# Side-chain changes in a minibinder for a bacterial 4Fe-4S binding protein

The target is a bacterial 4Fe-4S binding protein: MPIKTLDEELCNGCKICVDVCPEDVLRMRDEDRKAQIRYPQDCVACLLCEYFCPVKAIEVTVDKARPVPPAYAGLL

The starting minibinder is: SEFEKMFEKLSDEQLKDMMTVLIKLIRKFVKEGKKDDQSLFIFEKLAEMLFVGKDLMIKNNPEEAKEMQDAFDEVEELIEKFLN

In silico complex, binder last:
Amino acid sequence: MPIKTLDEELCNGCKICVDVCPEDVLRMRDEDRKAQIRYPQDCVACLLCEYFCPVKAIEVTVDKARPVPPAYAGLL
Amino acid sequence: SEFEKMFEKLSDEQLKDMMTVLIKLIRKFVKEGKKDDQSLFIFEKLAEMLFVGKDLMIKNNPEEAKEMQDAFDEVEELIEKFLN
């Protein structure tokens, strides 16, 4: 799974990562309004959630030497 | 630029997939029409990524850039209208 971790202690609840995810991998948890990795299997390694997170709570891994699944495949 | 360094890590196939994602997200933001500060900040960055990635794609794989030209033209027009 390209998306690895989300640090809930760092998360500030801005929901930017949910808004920029093209594959609905992330959702806001109702209890504390923190982001959750909900469907990591749908992650297409676009790096947008990691890039836009203002507190750097999210880690995504991309290996340039290996094939990356199509952005719309969602079947990892 | 920061985006050029980000995109240089990607293979040609990964860059094409990134451009497809950016096109999808730009269409989404325009359709939703939110123009609050956070939404505009994200949208402006997505637009910058698209232009940087398109220029890199044209340089590295012009055949793929030509295949996507109609989508780029459409989205670039959407960006201009949304920000102006």
């Amino acid at each position: 799974m390209p998306i690895k971790t989300l640090d809930e202690e760092l998360c500030n609840g801005c929901k930017i990562c949910v808004d920029v995810c093209p594959e609905d991998v992330l959702r806001m948890r109702d209890e504390d309004r923190k982001a959750q990795i909900r469907y990591p299997q749908d992650c297409v390694a676009c790096l947008l959630c990691e890039y836009f997170c203002p507190v750097k709570a999210i880690e995504v891994t991309v290996d340039k030497a290996r094939p990356v699944p199509p952005a719309y495949a969602g079947l990892l | 630029s920061e985006f050029e360094k980000m995109f240089e890590k990607l293979s040609d196939e990964q860059l094409k997939d990134m451009m497809t994602v950016l096109i999808k997200l730009i269409r989404k933001f325009v359709k939703e029409g939110k123009k609050d500060d956070q939404s505009l900040f994200i949208f402006e960055k997505l637009a910058e990524m698209l232009f940087v990635g398109k220029d890199l794609m044209i340089k590295n794989n012009p055949e793929e850039a030509k295949e996507m030209q109609d989508a780029f033209d459409e989205v670039e027009e959407l960006i201009e209208k949304f920000l102006n």

All structures and binding effects here come from computation, not measurement.

## Lys9Arg, Met18Arg and Phe29Asp

In the starting design, our first incumbent, Met18 rests against target Cys46, while Lys9 and Phe29 graze target Lys64 and Asp19. The mutant with Lys9Arg, Met18Arg and Phe29Asp is classified, by prediction, as strongly affinity-reducing. No reliable bound structure emerges, but a charge at position 18 may suit a nonpolar contact poorly.

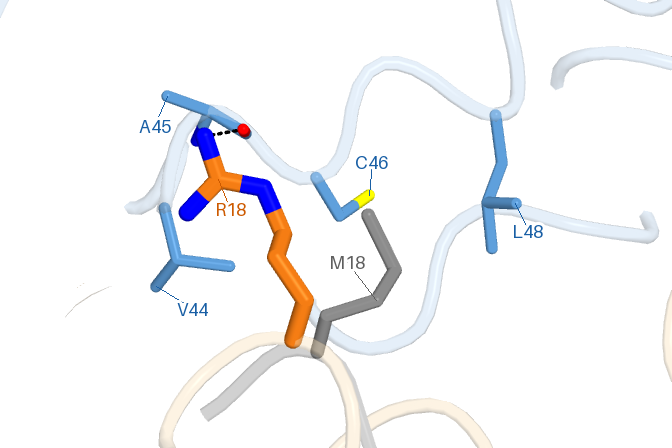
Met18Arg, with the old side chain gray, the new one orange, and target Val44, Ala45, Cys46 and Leu48 blue. Throughout, dashed lines are the polar contacts of just the one model drawn; the text follows the consensus of the predictions, so the two can differ.

## Glu2Asp, Gln38Phe and Lys45Ile

Binder Glu2 hydrogen-bonds to target Tyr51, Gln38 to the backbone of target Cys14, and Lys45 lies against target Phe52. The predicted effect of replacing all three is that binding gets much weaker. The mutant cannot be placed with confidence. Phenylalanine cannot supply glutamine's hydrogen bond, and aspartate may fall short of the tyrosine.

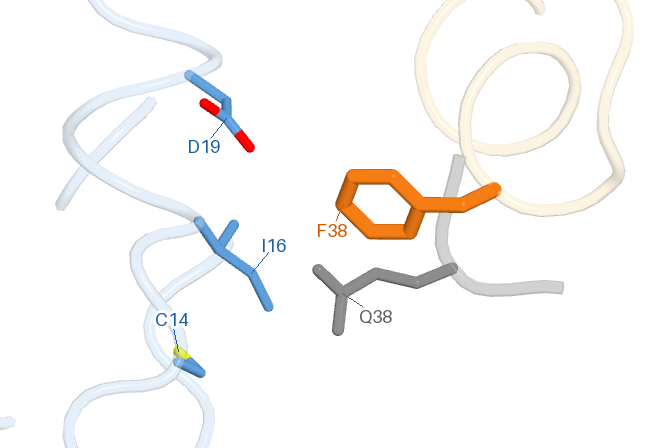
Gln38Phe beside target Cys14, Ile16 and Asp19.

## Lys9Gln, Gln14Val and Val21Phe

Binder Val21 sits against target Pro22 and Cys46, whereas Lys9 and Gln14 only brush the target loop around Lys64. As modelled, changing these three strongly disfavors complex formation. Without a dependable pose, the cause remains open.

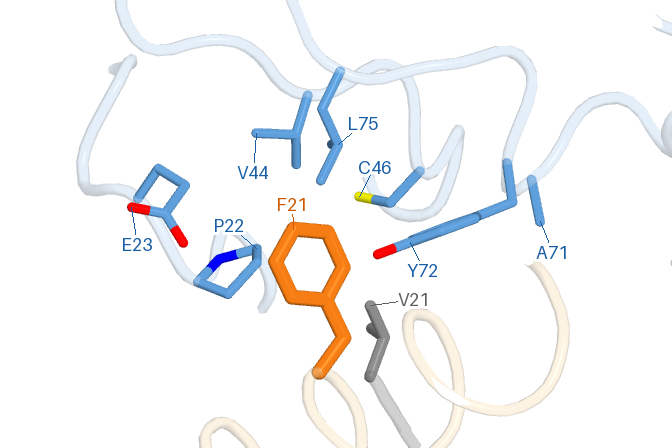
Val21Phe near target Pro22, Cys46 and Tyr72.

## Glu2Lys and Leu25Phe

Binder Glu2 bonds to target Tyr51, and Leu25 covers target Val20 and Pro22. Introducing Glu2Lys and Leu25Phe is expected to lower binding sharply. The complex is uncertain, but reversed charge or a rigid ring in leucine's place could each disturb the fit.

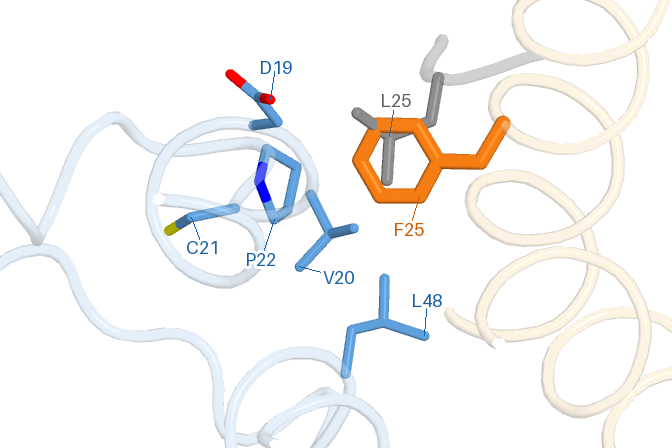
Leu25Phe beside target Val20, Cys21 and Pro22.

## Phe3Ala, Lys9Arg and Lys24Arg

Binder Phe3 contacts target Tyr51, and Lys9 skims target Lys64. Binder Lys24 forms a salt bridge with target Glu23 and bonds to the backbone of target Pro22. What these changes do to predicted binding is leave it about as is, so the incumbent stays.

Arg24 keeps both polar interactions, as suits another long, positive side chain. Ala3 scarcely reaches target Tyr51 and binder Glu2 loses its hydrogen bond, suggesting some tolerance there.

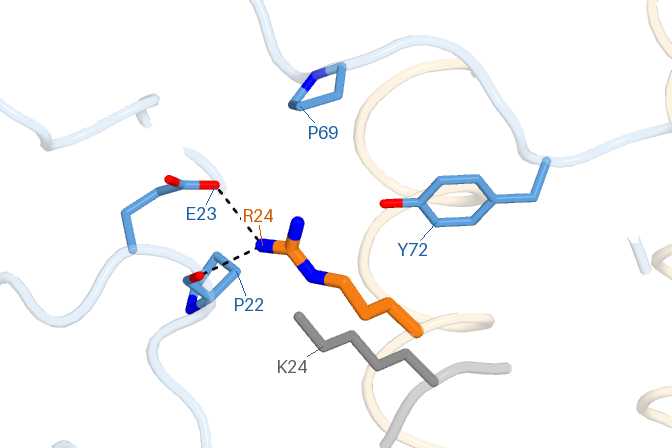
Lys24Arg with target Pro22, Glu23 and Tyr72.

## Asp17Glu, Met18Lys and Phe41His

Binder Asp17 grazes target Val68, Met18 meets target Cys46, and Phe41 leans on target Phe52. With Asp17Glu, Met18Lys and Phe41His, this binder is predicted to grip the target worse. No trustworthy pose results, perhaps because two hydrophobic contact residues become more polar.

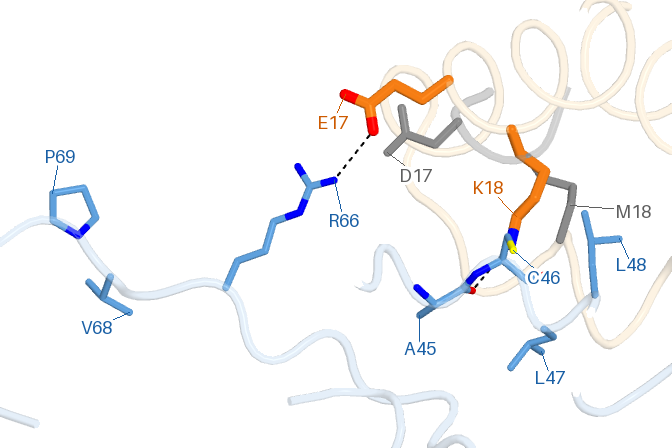
Met18Lys and Asp17Glu near target Cys46, Leu48 and Val68.

## Asp17Phe, Val21Trp and Phe41Trp

Large aromatics replace binder Asp17, which skims target Val68, Val21, which touches target Pro22 and Cys46, and Phe41, which meets target Phe52. The mutant's computed classification is roughly affinity-neutral, and it is not kept.

Phe17 reaches target Pro22, Val44, Val68 and Tyr72, Trp21 bonds to the backbone of target Val20, and Trp41 stays on target Phe52. Binder Lys24, however, releases target Pro22 and Glu23, so gains and losses may cancel. Bulk at position 21 can evidently be accommodated.

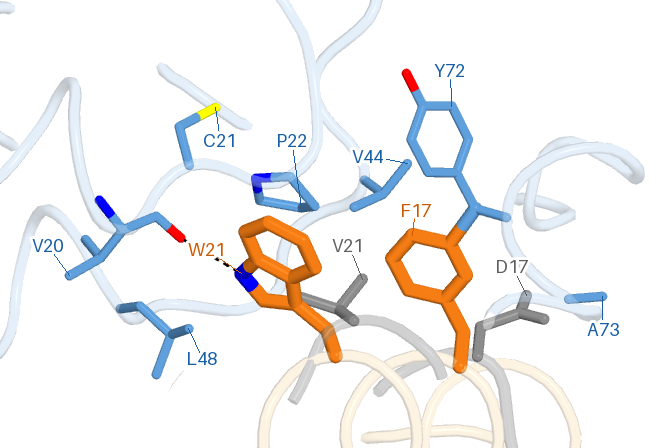
Val21Trp and Asp17Phe among target Val20, Pro22, Val44 and Tyr72.

## Met6Ile, Glu8Val and Leu10Val

Binder Met6 lightly touches target Tyr51, while Glu8 and Leu10 make no lasting target contact. The expected effect of these changes is that binding gets weaker. No reliable pose explains this, although β-branched residues could destabilize the binder's first helix.

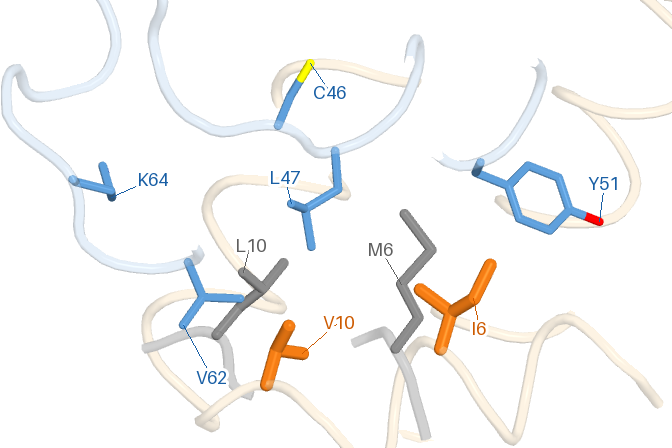
Met6Ile and Leu10Val near target Leu47, Tyr51 and Val62.

## Asp17Asn and Phe72Ile

Binder Asp17 just reaches target Val68, and binder Phe72 has no steady partner on the target. Asp17Asn with Phe72Ile is predicted to favor complex formation, and this mutant becomes the incumbent.

Asn17 settles against target Pro70, and the backbone of binder Lys9 bonds to target Lys64, though binder Lys24 loses its salt bridge and Gln38 its hydrogen bond. Removing a charge beside a nonpolar loop may help, but Ile72, still out of contact, could contribute indirectly.

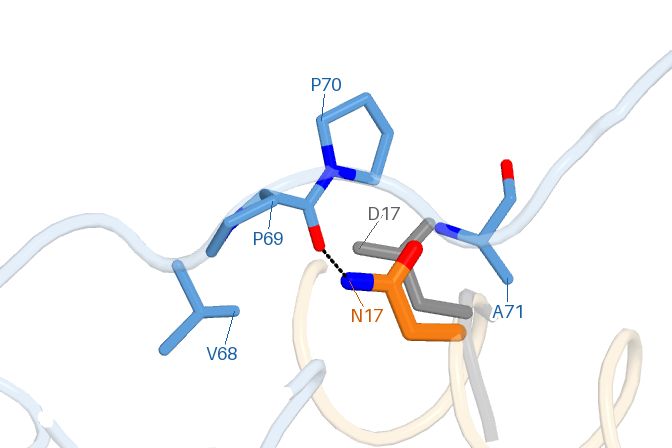
Asp17Asn beside target Val68, Pro69 and Pro70.

## Leu25Lys and Ile42Ala

Binder Leu25 and Ile42 both touch target Val20, and Ile42 also meets target Ile16 and Phe52. Introducing Leu25Lys and Ile42Ala is predicted to lower binding greatly. No convincing complex emerges, plausibly because lysine brings charge to a hydrophobic patch while alanine leaves a gap.

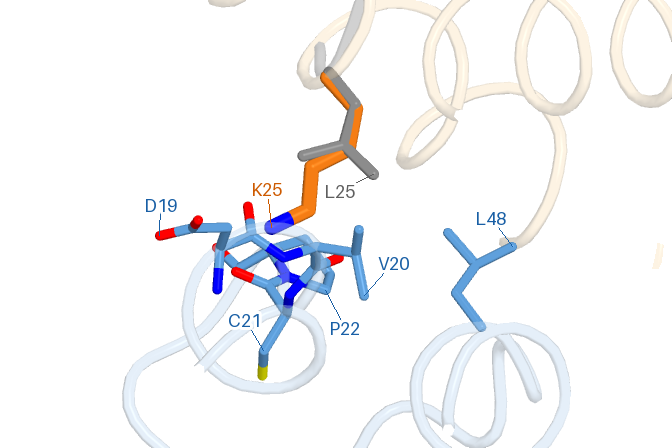
Leu25Lys, laid onto the incumbent's pose, near target Val20 and Pro22.

## Glu2Tyr and Thr20Trp

Binder Glu2 bonds to target Tyr51, and Thr20 now lies against target Ala71 and Leu76. What Glu2Tyr and Thr20Trp do to modelled binding is weaken it severely. Tyr2 touches target Tyr51 without the hydrogen bond, and Trp20 retains only target Leu76, so the added bulk apparently buys nothing.

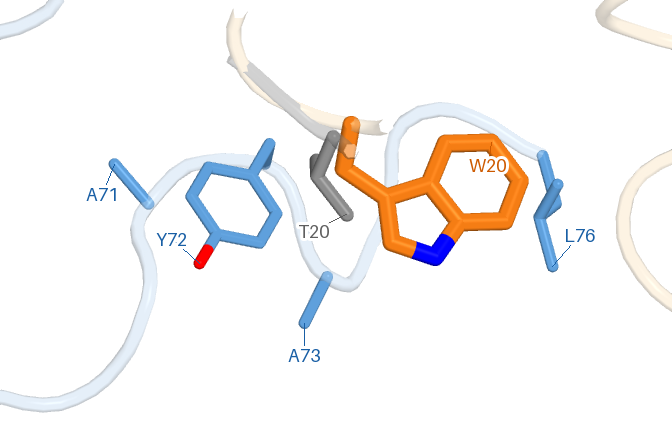
Thr20Trp beside target Ala71, Tyr72 and Leu76.

## Glu2Val and Leu46Phe

Binder Glu2 engages target Tyr51, and Leu46 contacts target Leu48 and Phe52. With Glu2Val and Leu46Phe, this binder is expected to grip the target far worse.

Val2 loses contact, Phe46 additionally reaches target Val20, and the binder shifts, taking its Met49 off target Tyr51 and Phe52. Loosening that hold probably outweighs the gains elsewhere.

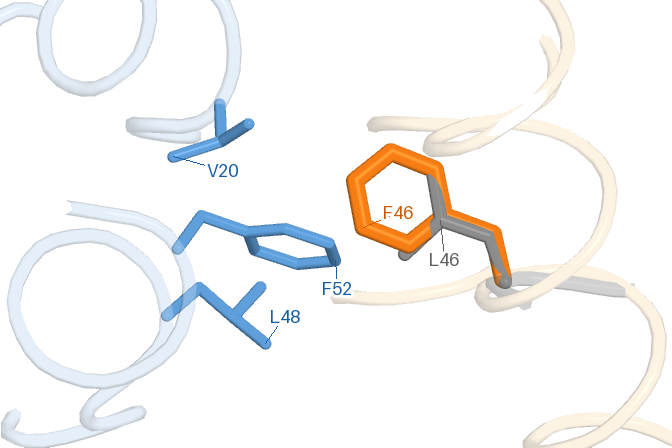
Leu46Phe with target Val20, Leu48 and Phe52, the old binder laid onto the new pose.

## Lys9Val, Thr20Leu and Val21Ile

The backbone of binder Lys9 bonds to target Lys64, Thr20 touches target Ala71 and Leu76, and Val21 touches target Pro22 and Cys46. In the prediction, these changes strongly favor complex formation, and all three join the incumbent.

Leu20 lies against target Tyr72 and Leu76, while Ile21 keeps valine's partners and adds target Val68 and Tyr72. Binder Lys24 regains its salt bridge, and Val9 makes no steady contact. Modestly larger aliphatic groups seem to fill this hydrophobic surface better, although no change is tested alone.

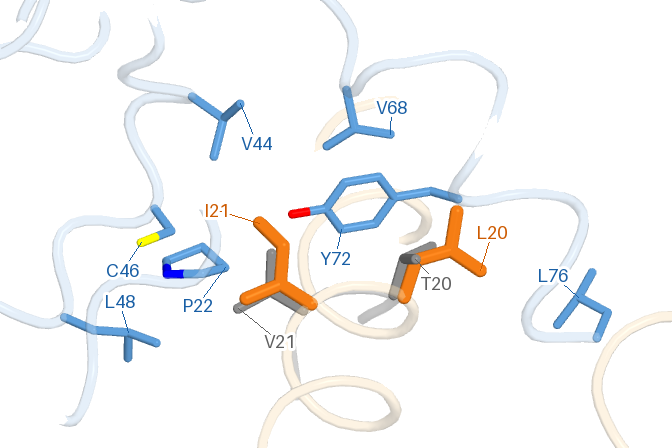
Val21Ile and Thr20Leu among target Pro22, Cys46, Val68, Tyr72 and Leu76.

## Glu2Leu, Glu13Asp and Asn17Arg

Binder Glu2 bonds to target Tyr51, Glu13 grazes target Pro67, and Asn17 now rests on target Val68. This mutant's predicted classification is strongly affinity-reducing.

Arg17 gains a backbone hydrogen bond at target Val44, and Asp13 brushes target Val68. However, Leu2 hardly meets target Tyr51, binder Ile21 leaves target Val68, and Ile42 leaves target Phe52. The new bond apparently cannot repay these losses.

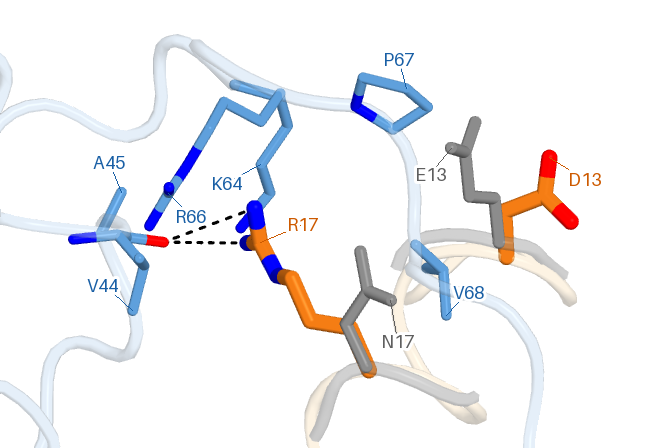
Asn17Arg and Glu13Asp near target Val44, Pro67 and Val68.

## Asn17Gln, Leu20Pro and Ile42Leu

Binder Asn17 contacts target Val68, Leu20 contacts target Tyr72 and Leu76, and Ile42 contacts target Ile16, Val20 and Phe52. The computed effect of these changes is that binding gets much weaker.

Leu42 keeps the same partners, but Gln17 and Pro20 disengage as the pose shifts. Proline, lacking a backbone NH, may distort the binder's second helix.

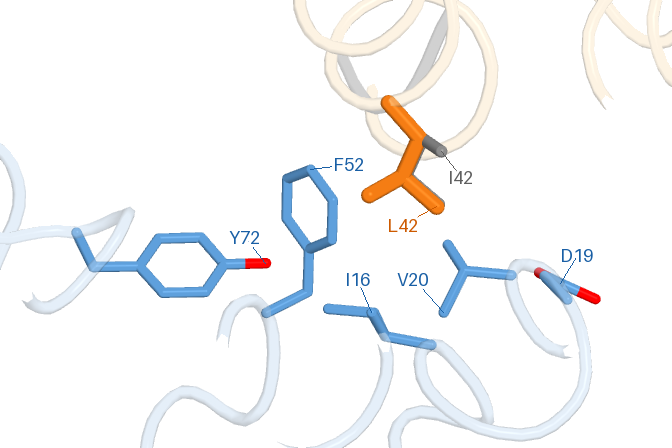
Ile42Leu with target Ile16, Val20 and Phe52, the old binder laid onto the new pose.

## Glu13Lys, Phe41His and Ile42Tyr

Binder Glu13 skims target Pro67, while Phe41 and Ile42 share target Phe52. Changing all three is predicted to strongly disfavor complex formation. The bound arrangement is uncertain, but polar rings may suit this hydrophobic patch poorly.

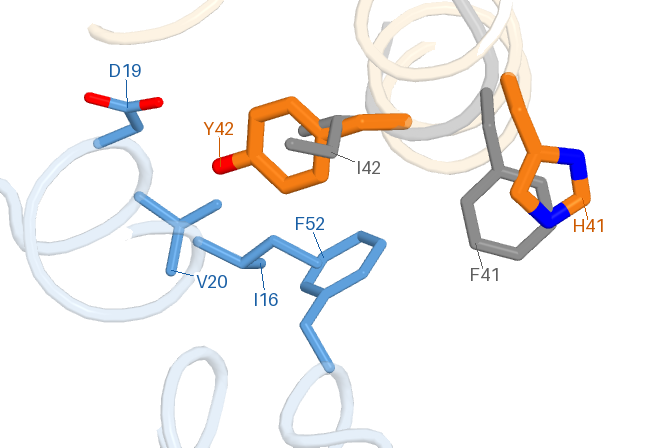
Ile42Tyr and Phe41His, laid onto the incumbent's pose, near target Ile16, Val20 and Phe52.

## Met18Tyr, Ile21Arg and Lys28Glu

Binder Met18 and Ile21 share target Cys46, Ile21 also meets target Pro22, Val68 and Tyr72, and Lys28 bonds to the backbone of target Asp19. Introducing these changes is expected to lower binding steeply.

The binder adopts a different pose, with Tyr18 and Arg21 bonding to the backbones of target Val20 and Cys21, and Glu28 detached. Arginine probably disrupts the hydrophobic cluster, and glutamate cannot donate lysine's hydrogen bond.

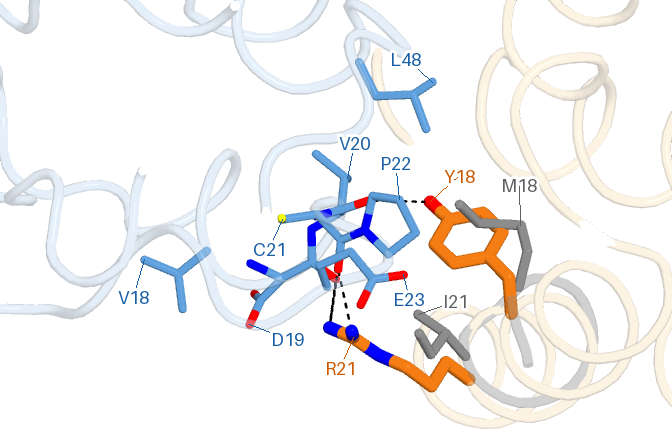
Ile21Arg and Met18Tyr near target Val20, Cys21 and Pro22, the old binder laid onto the new pose.

## The final design: Lys9Val, Asp17Asn, Thr20Leu, Val21Ile and Phe72Ile

The best design, predicted to bind far better than the start, is: SEFEKMFEVLSDEQLKNMMLILIKLIRKFVKEGKKDDQSLFIFEKLAEMLFVGKDLMIKNNPEEAKEMQDAIDEVEELIEKFLN

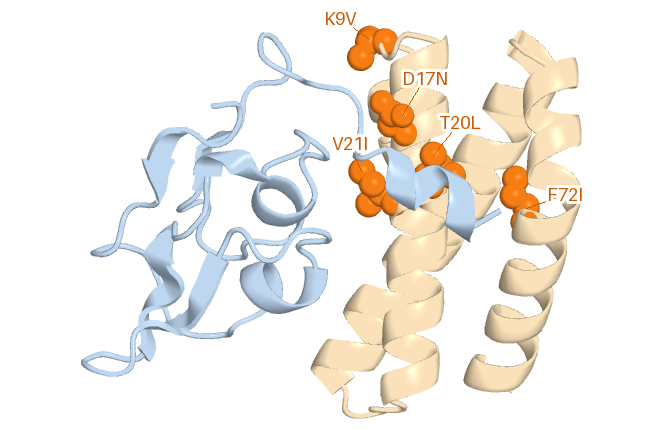
The final complex, with the target pale blue, the binder pale orange, and side chains that differ from the start as orange spheres.

The predictions favor a hydrophobic face on the binder's second and third helices. Medium aliphatic residues, Leu20 and Ile21, together cover target Pro22, Cys46, Val68, Tyr72 and Leu76, flanked by binder Met18, Leu25 and a neutral Asn17. Binder Phe41, Ile42, Leu46 and Met49 supply nonpolar surface around target Phe52.

Polar contacts border this face. Binder position 24 suits a long, positive side chain for target Glu23 and the Pro22 backbone, while binder Lys28 and Gln38 hydrogen-bond to the target's backbone. Binder Glu2, facing target Tyr51, seems worth keeping, since every mutant replacing it fares much worse, although its hydrogen bond appears dispensable in one mutant.

The predictions disfavor charge at binder positions 18, 21 and 25, proline or tryptophan at 20, histidine at 41, and alanine or tyrosine at 42. Because every mutant combines changes, each of these preferences remains an inference.